Q: The target is a DUF3253 domain-containing protein from an unclassified Salinisphaera, possibly just one domain of it: MSRLEDADPIIAAIRRLTGSRGPDRTCCPSEVARRVAADDWRSAMSAVRAAAVTLACRGEIDICRGGLTLDPEAPLRGPIRLRRRGC

The starting binder is a nanobody, numbered sequentially along its chain rather than by an antibody scheme: QVQLVESGGGLVQAGGSLRLSCAASGITSSIKTMGWYRQAPGKERELVAGIYVGFGLTYYADSVKGRFTISRDNAKNTVYLQMNSLKPEDTAVYYCAAGRGDIVSFDYWGQGTQVTVSS

Here is the predicted structure of the unmutated complex.
């Protein structure tokens, strides 16, 4: 029933945080990283970004910068924000 | 390249215990996740347990929570699966997996080790 991705605690954390913020507010990847790795959060950042790409490719969230929705299949450079897809 | 070698499988009676090992060798510096999957005859491969090796986050399938423990030797690229209170439904081929990103996106797989739990 559950997909393998659904068991990933980082994916679960992104879903929870973006879900609680709703489609009108964003969160940053470091908020997710701090939830799963606490003081060691910097070591989790690449995994958080990868999980965000997975969810964005599935249409569950948007990855944003400066108010623009980014293409999750293109290289993501620089700071990003995460948002639940509203439509 | 990364090679994964599992060991520790076998036949055990229900209620018993086994400890599986998975040794990673090769270019292991890129590995960020390791985990255990299993596949019973006629079923799809399913995640059993996983660990993010850099920051130590672990998690388990609901069916094994409280009975199985994944751990890692900090000095080696070896992960373990301690399996306690084994049930016949735990019978499967157990695979070690490793990846460079998250625990559901694995790049490397072992050959598998059979675990058979008799009633």
């Amino acid at each position: 029933m559950s997909r393998l991705e659904d068991a990933d605690p980082i994916i679960a954390a992104i879903r929870r945080l973006t879900g609680s913020r709703g489609p009108d507010r964003t969160c940053c990847p470091s908020e997710v990283a701090r939830r799963v790795a606490a003081d060691d959060w910097r070591s989790a950042m690449s995994a958080v970004r990868a999980a965000a790409v997975t969810l964005a490719c599935r249409g569950e969230i948007d990855i944003c910068r400066g108010g623009l929705t980014l293409d999750p299949e293109a290289p993501l450079r620089g700071p990003i924000r995460l948002r639940r897809r509203g439509c | 390249q990364v090679q994964l070698v599992e060991s520790g499988g076998g036949l055990v009676q229900a209620g018993g215990s086994l400890r599986l090992s998975c040794a990673a060798s090769g270019i292991t510096s890129s590995i960020k996740t390791m985990g255990w999957y299993r596949q019973a005859p006629g079923k799809e491969r399913e995640l059993v347990a996983g660990i993010y090796v850099g920051f130590g986050l672990t998690y388990y399938a609901d069916s094994v929570k409280g009975r199985f423990t994944i751990s890692r030797d900090n000095a080696k690229n070896t992960v373990y699966l301690q399996m306690n209170s084994l049930k016949p439904e735990d019978t499967a081929v157990y695979y070690c997996a490793a990846g460079r990103g998250d625990i559901v996106s694995f790049d490397y797989w072992g050959q598998g080790t059979q675990v058979t739990v008799s009633s």

Where do they meet?

A: On a mostly helical, largely nonpolar surface. From CDR2, the binder's Tyr52 hydrogen-bonds to target Asp8, while Phe55, Leu57 and Tyr59 cover a patch that includes target Pro9, Ile10, Val36 and Ala37. Framework Tyr37 and CDR3's Val104 rest on target Leu4. All structures here are computed, as is every verdict on whether a mutation helps, harms or preserves binding.

Q: What does F55D do? The binder's Phe55 lies against target Ile10, Ala37, Ser43 and Ala44.

A: The mutant is inferior to the starting design by the score, and has no reliable pose. Aspartate probably fails to cover this nonpolar patch, and its charge would be costly to bury.

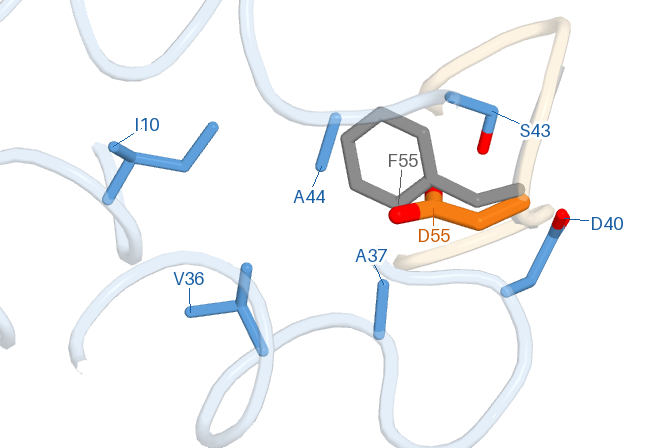
F55D overlaid on the earlier pose near target Ile10, Ala37, Ser43 and Ala44, with the old side chain gray, the new one orange and target residues blue. Here and below, any dashes link polar atoms that lie close in one sampled model; some don't hold up in repeat predictions, and the text doesn't count them.

Q: And F55L/Y59H? This changes the same phenylalanine along with Tyr59, which touches target Pro9.

A: By the score it is inferior too, and the model cannot place it with confidence. Both replacements offer less nonpolar surface, but their effects cannot be separated.

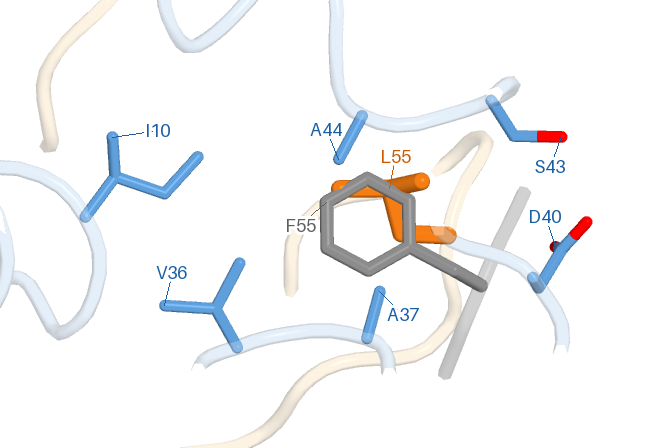
F55L with target Ile10, Ala37, Ser43 and Ala44.

Q: In CDR3, Val104 contacts target Leu4. How does V104P fare?

A: It is superior by the score and becomes the current lead. Pro104 keeps the Leu4 contact, and the binder's Phe106 now reaches that leucine while Tyr37 leaves it. Proline may stiffen the loop in a useful shape while still supplying a nonpolar surface.

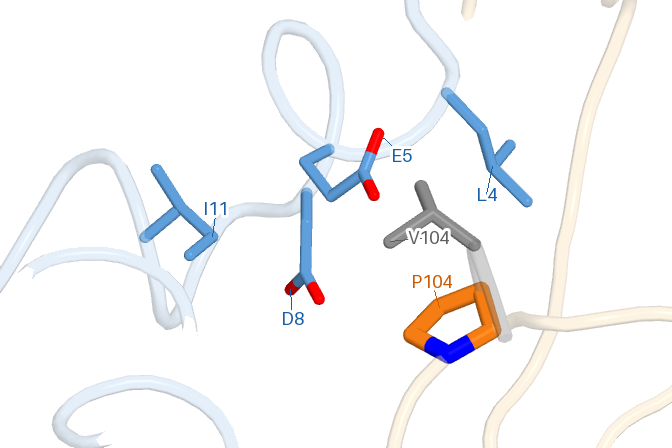
V104P beside target Leu4, Glu5, Asp8 and Ile11.

Q: In this lead, Tyr52 hydrogen-bonds to target Asp8 and leans on Ile10 and Ala47. What about Y52L?

A: The score rates it far inferior, and no dependable pose emerges. Leucine has neither the ring nor the hydroxyl, so it presumably gives up both the packing and the hydrogen bond.

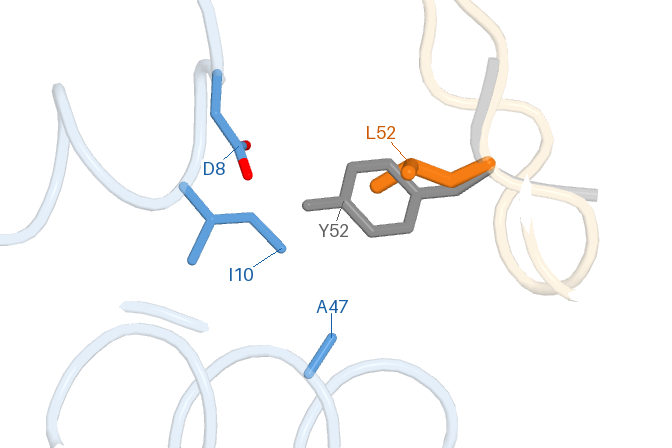
Y52L overlaid on the earlier pose, with target Asp8, Ile10 and Ala47.

Q: The binder's Ile103 sits on target Ala50. What happens with I103M?

A: That mutant is far inferior by the score, with an uncertain placement. Methionine is also hydrophobic, but it is longer, more flexible and unbranched, which may suit the space against this helix poorly.

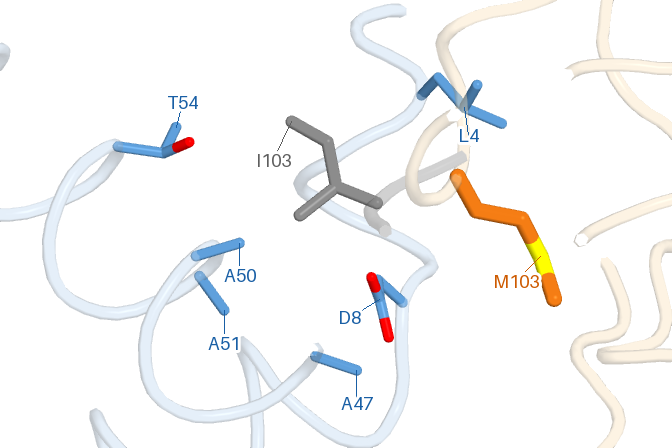
I103M overlaid on the earlier pose near target Ala47, Ala50, Ala51 and Thr54.

Q: What if I103L swaps that isoleucine on Ala50 for its isomer?

A: The result is inferior to the current lead by the score. The pose shifts, and Leu103 meets target Asp8 instead. The binder's Asp102 trades its hydrogen bond and packing at target Ser46 for contact with Ala47, and Phe106 loses Leu4. Binder Tyr52 picks up target Pro9, and Pro104 picks up Glu5. Moving the branch one carbon outward seems enough to reseat the loop.

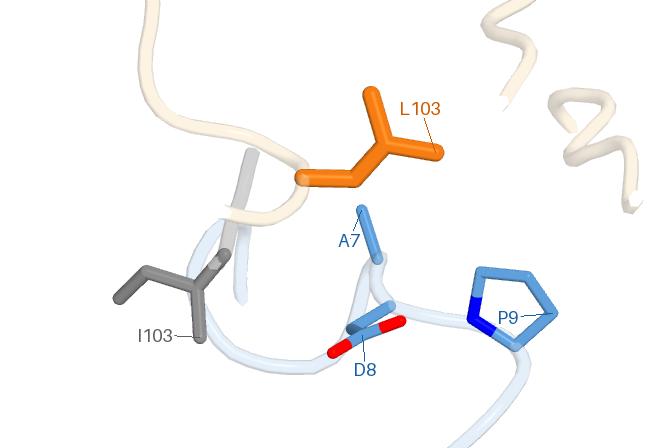
I103L with the old binder overlaid on the new pose, near target Ala7, Asp8 and Pro9.

Q: Y52H/F106Y alters the tyrosine bonded to target Asp8 and the phenylalanine on target Leu4. How does it compare?

A: It comes out inferior by the score and lacks a trustworthy pose. Histidine can donate a hydrogen bond but may be too short to reach Asp8. Tyr106 could also contribute to the loss.

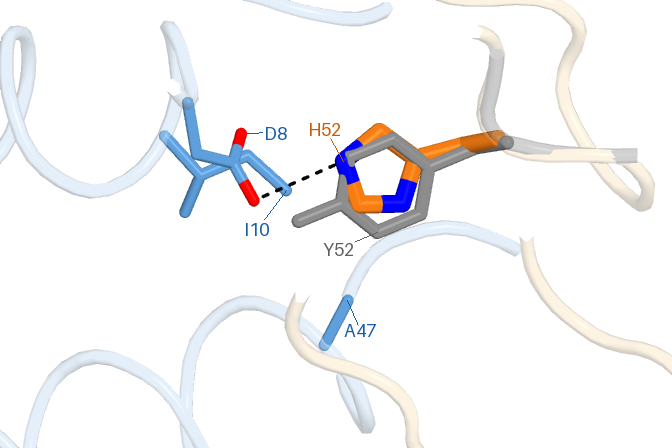
Y52H with target Asp8, Ile10 and Ala47.

Q: Phe55 now touches target Ile10, Ser43, Ala44 and Ala47. What does F55T give?

A: A design far inferior by the score, which the model cannot dock with any certainty. Threonine is probably too small to span the residues that the ring covers.

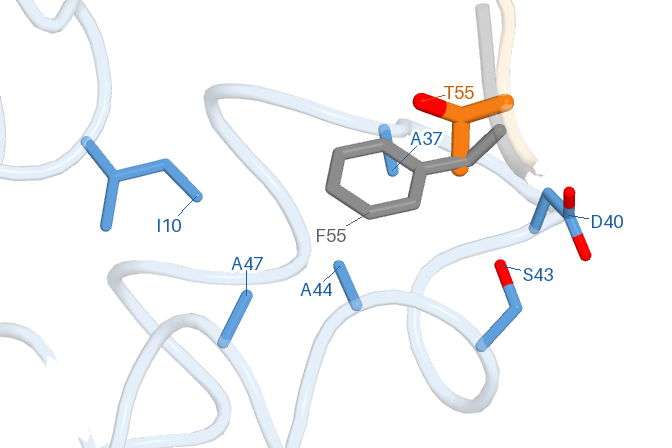
F55T overlaid on the earlier pose near target Ile10, Ser43, Ala44 and Ala47.

Q: The binder's Asp102 packs against target Ser46 and hydrogen-bonds to it. What is the effect of D102G?

A: The score is about level, so the current lead stays. Gly102 only grazes target Asp8, while binder Ile103 loses target Ala50 and Phe106 loses Leu4. The lost contacts do not explain an even result, though it suggests the Ser46 bond is dispensable.

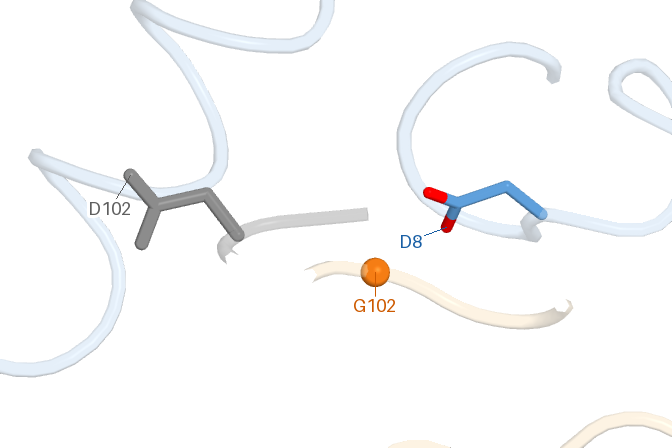
D102G with the old binder overlaid on the new pose, beside target Asp8.

Q: How about F55W, putting a larger ring where Phe55 meets target Ile10, Ser43, Ala44 and Ala47?

A: By the score, tryptophan is far inferior, and its complex is not confidently modelled. Since smaller residues also fare badly, the site appears to need a particular shape, and the double ring may overfill it.

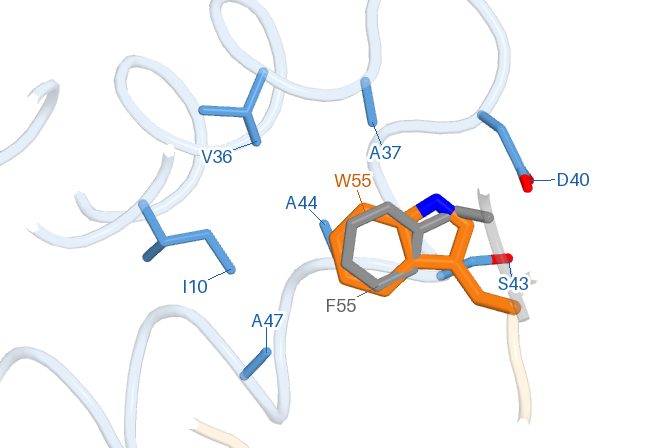
F55W with target Ile10, Ala37, Ser43, Ala44 and Ala47.

Q: Phe106 rests on target Leu4. Where does F106R land?

A: It is superior by the score and takes over as the current lead, keeping Pro104. Arg106 lies against target Met1. Its long stem can pack while the charged tip stays in water, and the acidic residues near the target's N-terminus might favor that charge, although no salt bridge is predicted.

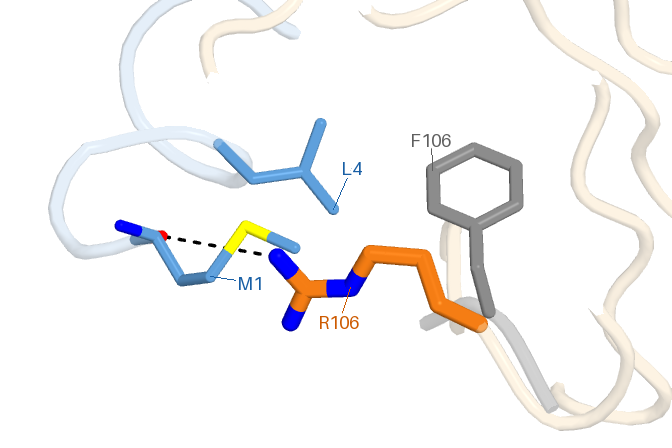
F106R beside target Met1 and Leu4.

Q: Y52F removes just the hydroxyl from the tyrosine that contacts target Asp8, Ile10 and Ala47. What follows?

A: The mutant is far inferior by the score, with no convincing pose. Because the ring remains, this points to the hydrogen bond with Asp8 as a key part of the predicted interface.

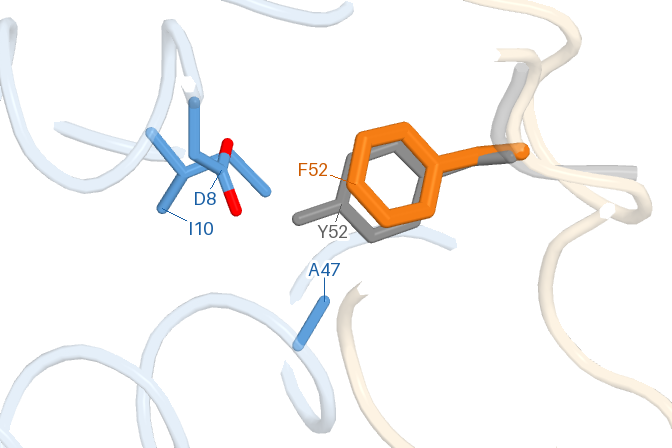
Y52F overlaid on the earlier pose, with target Asp8, Ile10 and Ala47.

Q: In the current lead, Ile103 touches target Ala50 and Ala51. What does I103V do?

A: It is roughly equal by the score and is not carried forward. Val103 retains Ala50 but not Ala51, so isoleucine's extra carbon seems to add little. Both branch at the beta carbon, next to the backbone, unlike leucine and methionine.

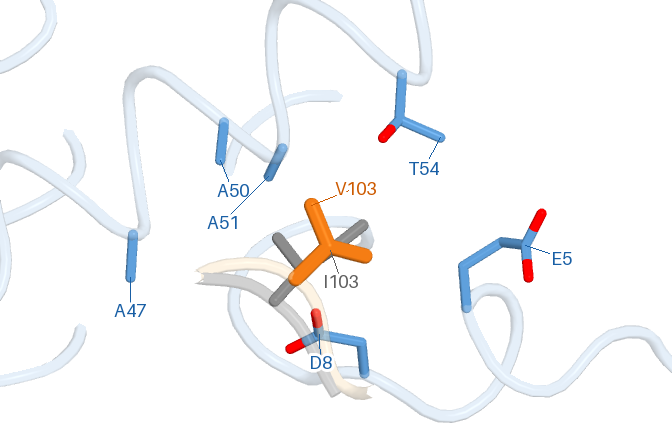
I103V near target Ala47, Ala50, Ala51 and Thr54.

Q: F55Y adds a hydroxyl to the ring lying on target Ile10, Ser43, Ala44 and Ala47. How is that judged?

A: As far inferior by the score, and the binder's position becomes uncertain. The hydroxyl may crowd the target or be buried without a partner. Even phenylalanine's close relative appears not to fit.

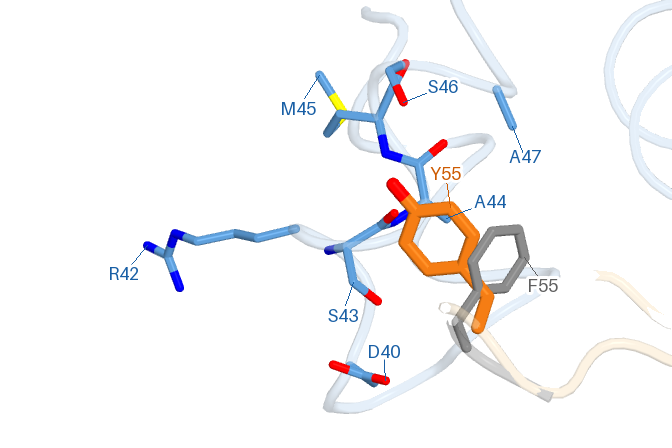
F55Y overlaid on the earlier pose near target Asp40, Ser43, Ala44 and Ala47.

Q: And I103T, at the isoleucine on target Ala50 and Ala51?

A: Threonine is superior by the score, so it joins Pro104 and Arg106 in the current lead. Thr103 touches Ala50, as valine does, and shares its compact, beta-branched shape. The hydroxyl may suit a partly exposed spot, but the contacts do not explain its advantage.

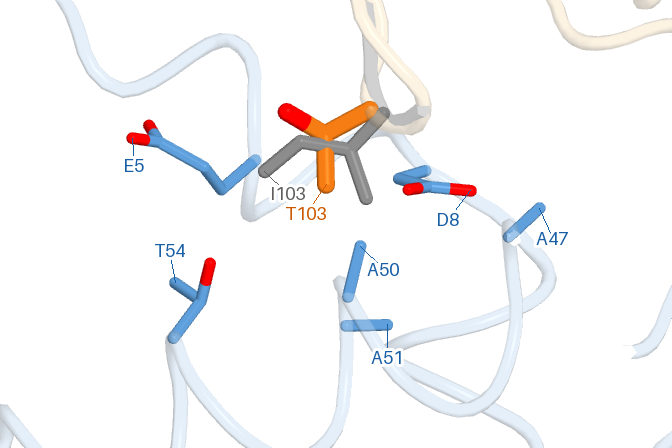
I103T near target Ala47, Ala50, Ala51 and Thr54.

Q: Gly54 only brushes target Asp40 and Ser43, and Gly101 has no consistent target contact. What comes of G54K/G101K?

A: The pair is superior by the score, and both lysines enter the current lead. Lys54 packs against target Ser43, while Lys101 still has no stable partner. Added packing, added positive charge or less flexible loops could be responsible, and neither mutation can be credited alone.

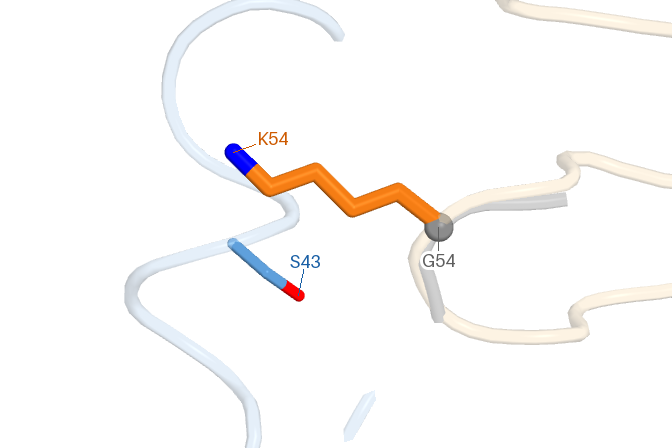
G54K beside target Ser43.

Q: Y52R/L57F replaces the tyrosine on target Asp8, Ile10 and Ala47, and the leucine on target Pro9, Ile10 and Val36. What is the verdict?

A: Far inferior by the score, without a credible pose. Arginine could in principle pair with Asp8, but may not reproduce tyrosine's geometry, and Phe57 may crowd its neighbors. Either could account for the drop.

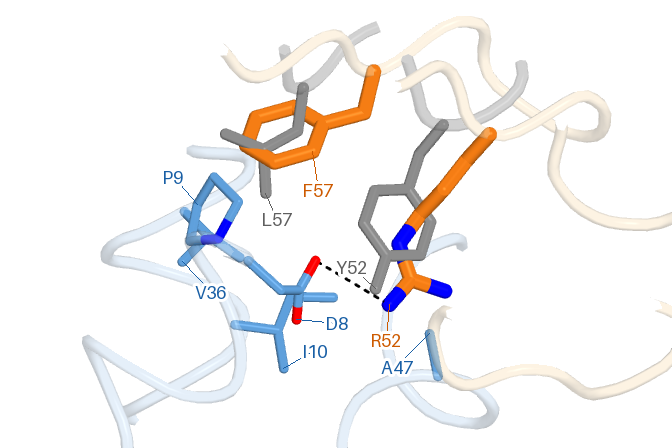
Y52R and L57F with target Asp8, Pro9, Ile10, Val36 and Ala47.

Q: Asp102 still hydrogen-bonds to target Ser46. How does D102I turn out?

A: The score puts it far inferior to the current lead, and the pose is unresolved. Glycine is tolerated here in an earlier lead, so the lost bond alone is an unlikely cause. A bulky, branched side chain may clash or distort the loop.

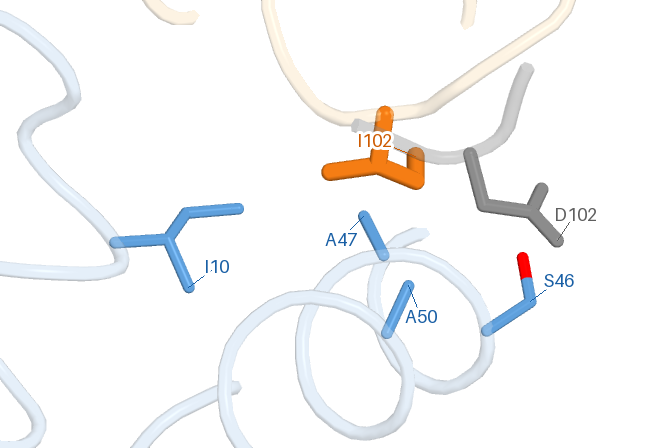
D102I overlaid on the earlier pose near target Ile10, Ser46, Ala47 and Ala50.

Q: The binder's Tyr59 lies against target Ala7 and Pro9. What about Y59K?

A: It is far inferior by the score, and no reliable complex is predicted. Aromatic rings stack well on proline, and a flexible, charged lysine probably cannot supply that flat face.

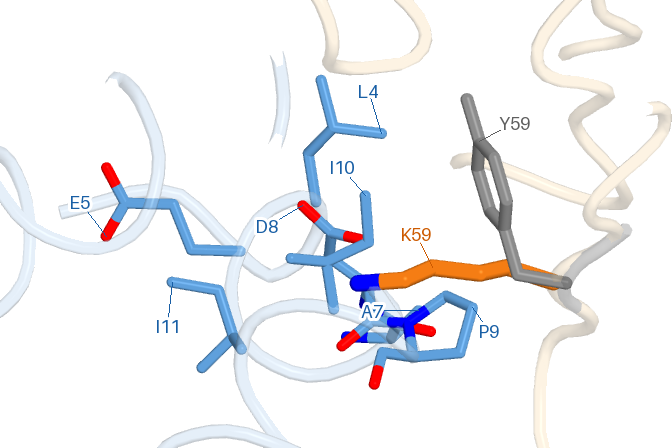
Y59K overlaid on the earlier pose near target Ala7, Asp8, Pro9 and Ile10.

Q: Which design is best overall?

A: The one carrying G54K/G101K/I103T/V104P/F106R, which is far superior to the start by the score and has a confidently predicted interface. In it, target Leu4 is covered by the binder's Pro104, Arg106 and framework Leu47.

Its sequence is: QVQLVESGGGLVQAGGSLRLSCAASGITSSIKTMGWYRQAPGKERELVAGIYVKFGLTYYADSVKGRFTISRDNAKNTVYLQMNSLKPEDTAVYYCAAGRKDTPSRDYWGQGTQVTVSS

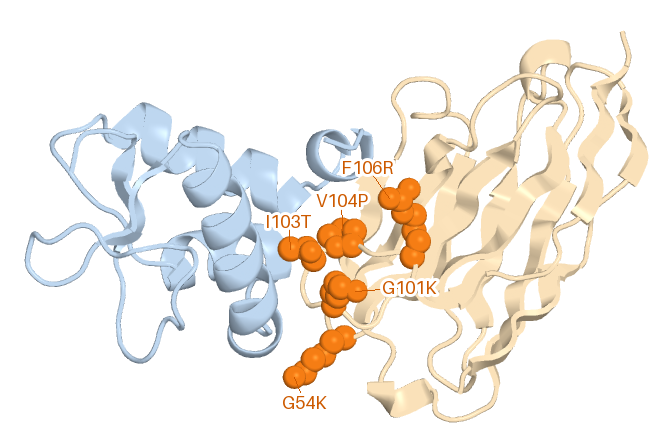
The whole final complex, with the target pale blue, the binder pale orange and the side chains that differ from the start as orange spheres.

Q: So what does this target want from a binder?

A: The predictions favor keeping the CDR2 core. Position 52 wants tyrosine, with its hydroxyl on target Asp8. Position 55 wants phenylalanine against target Ile10 and the nearby alanines, since smaller, larger and more polar replacements all fare worse. Tyr59 and Leu57 cover target Pro9, though Leu57 is never changed alone.

CDR3 offers more room. The predictions favor a small, beta-branched residue at 103 against target Ala50, preferably threonine, with proline at 104 and arginine at 106 around target Leu4. Position 102 accepts aspartate or glycine, and lysines at 54 and 101 are favored as a pair.

They argue against removing the Tyr52 hydroxyl, adding one to Phe55, or placing lysine at 59, isoleucine at 102, or leucine or methionine at 103.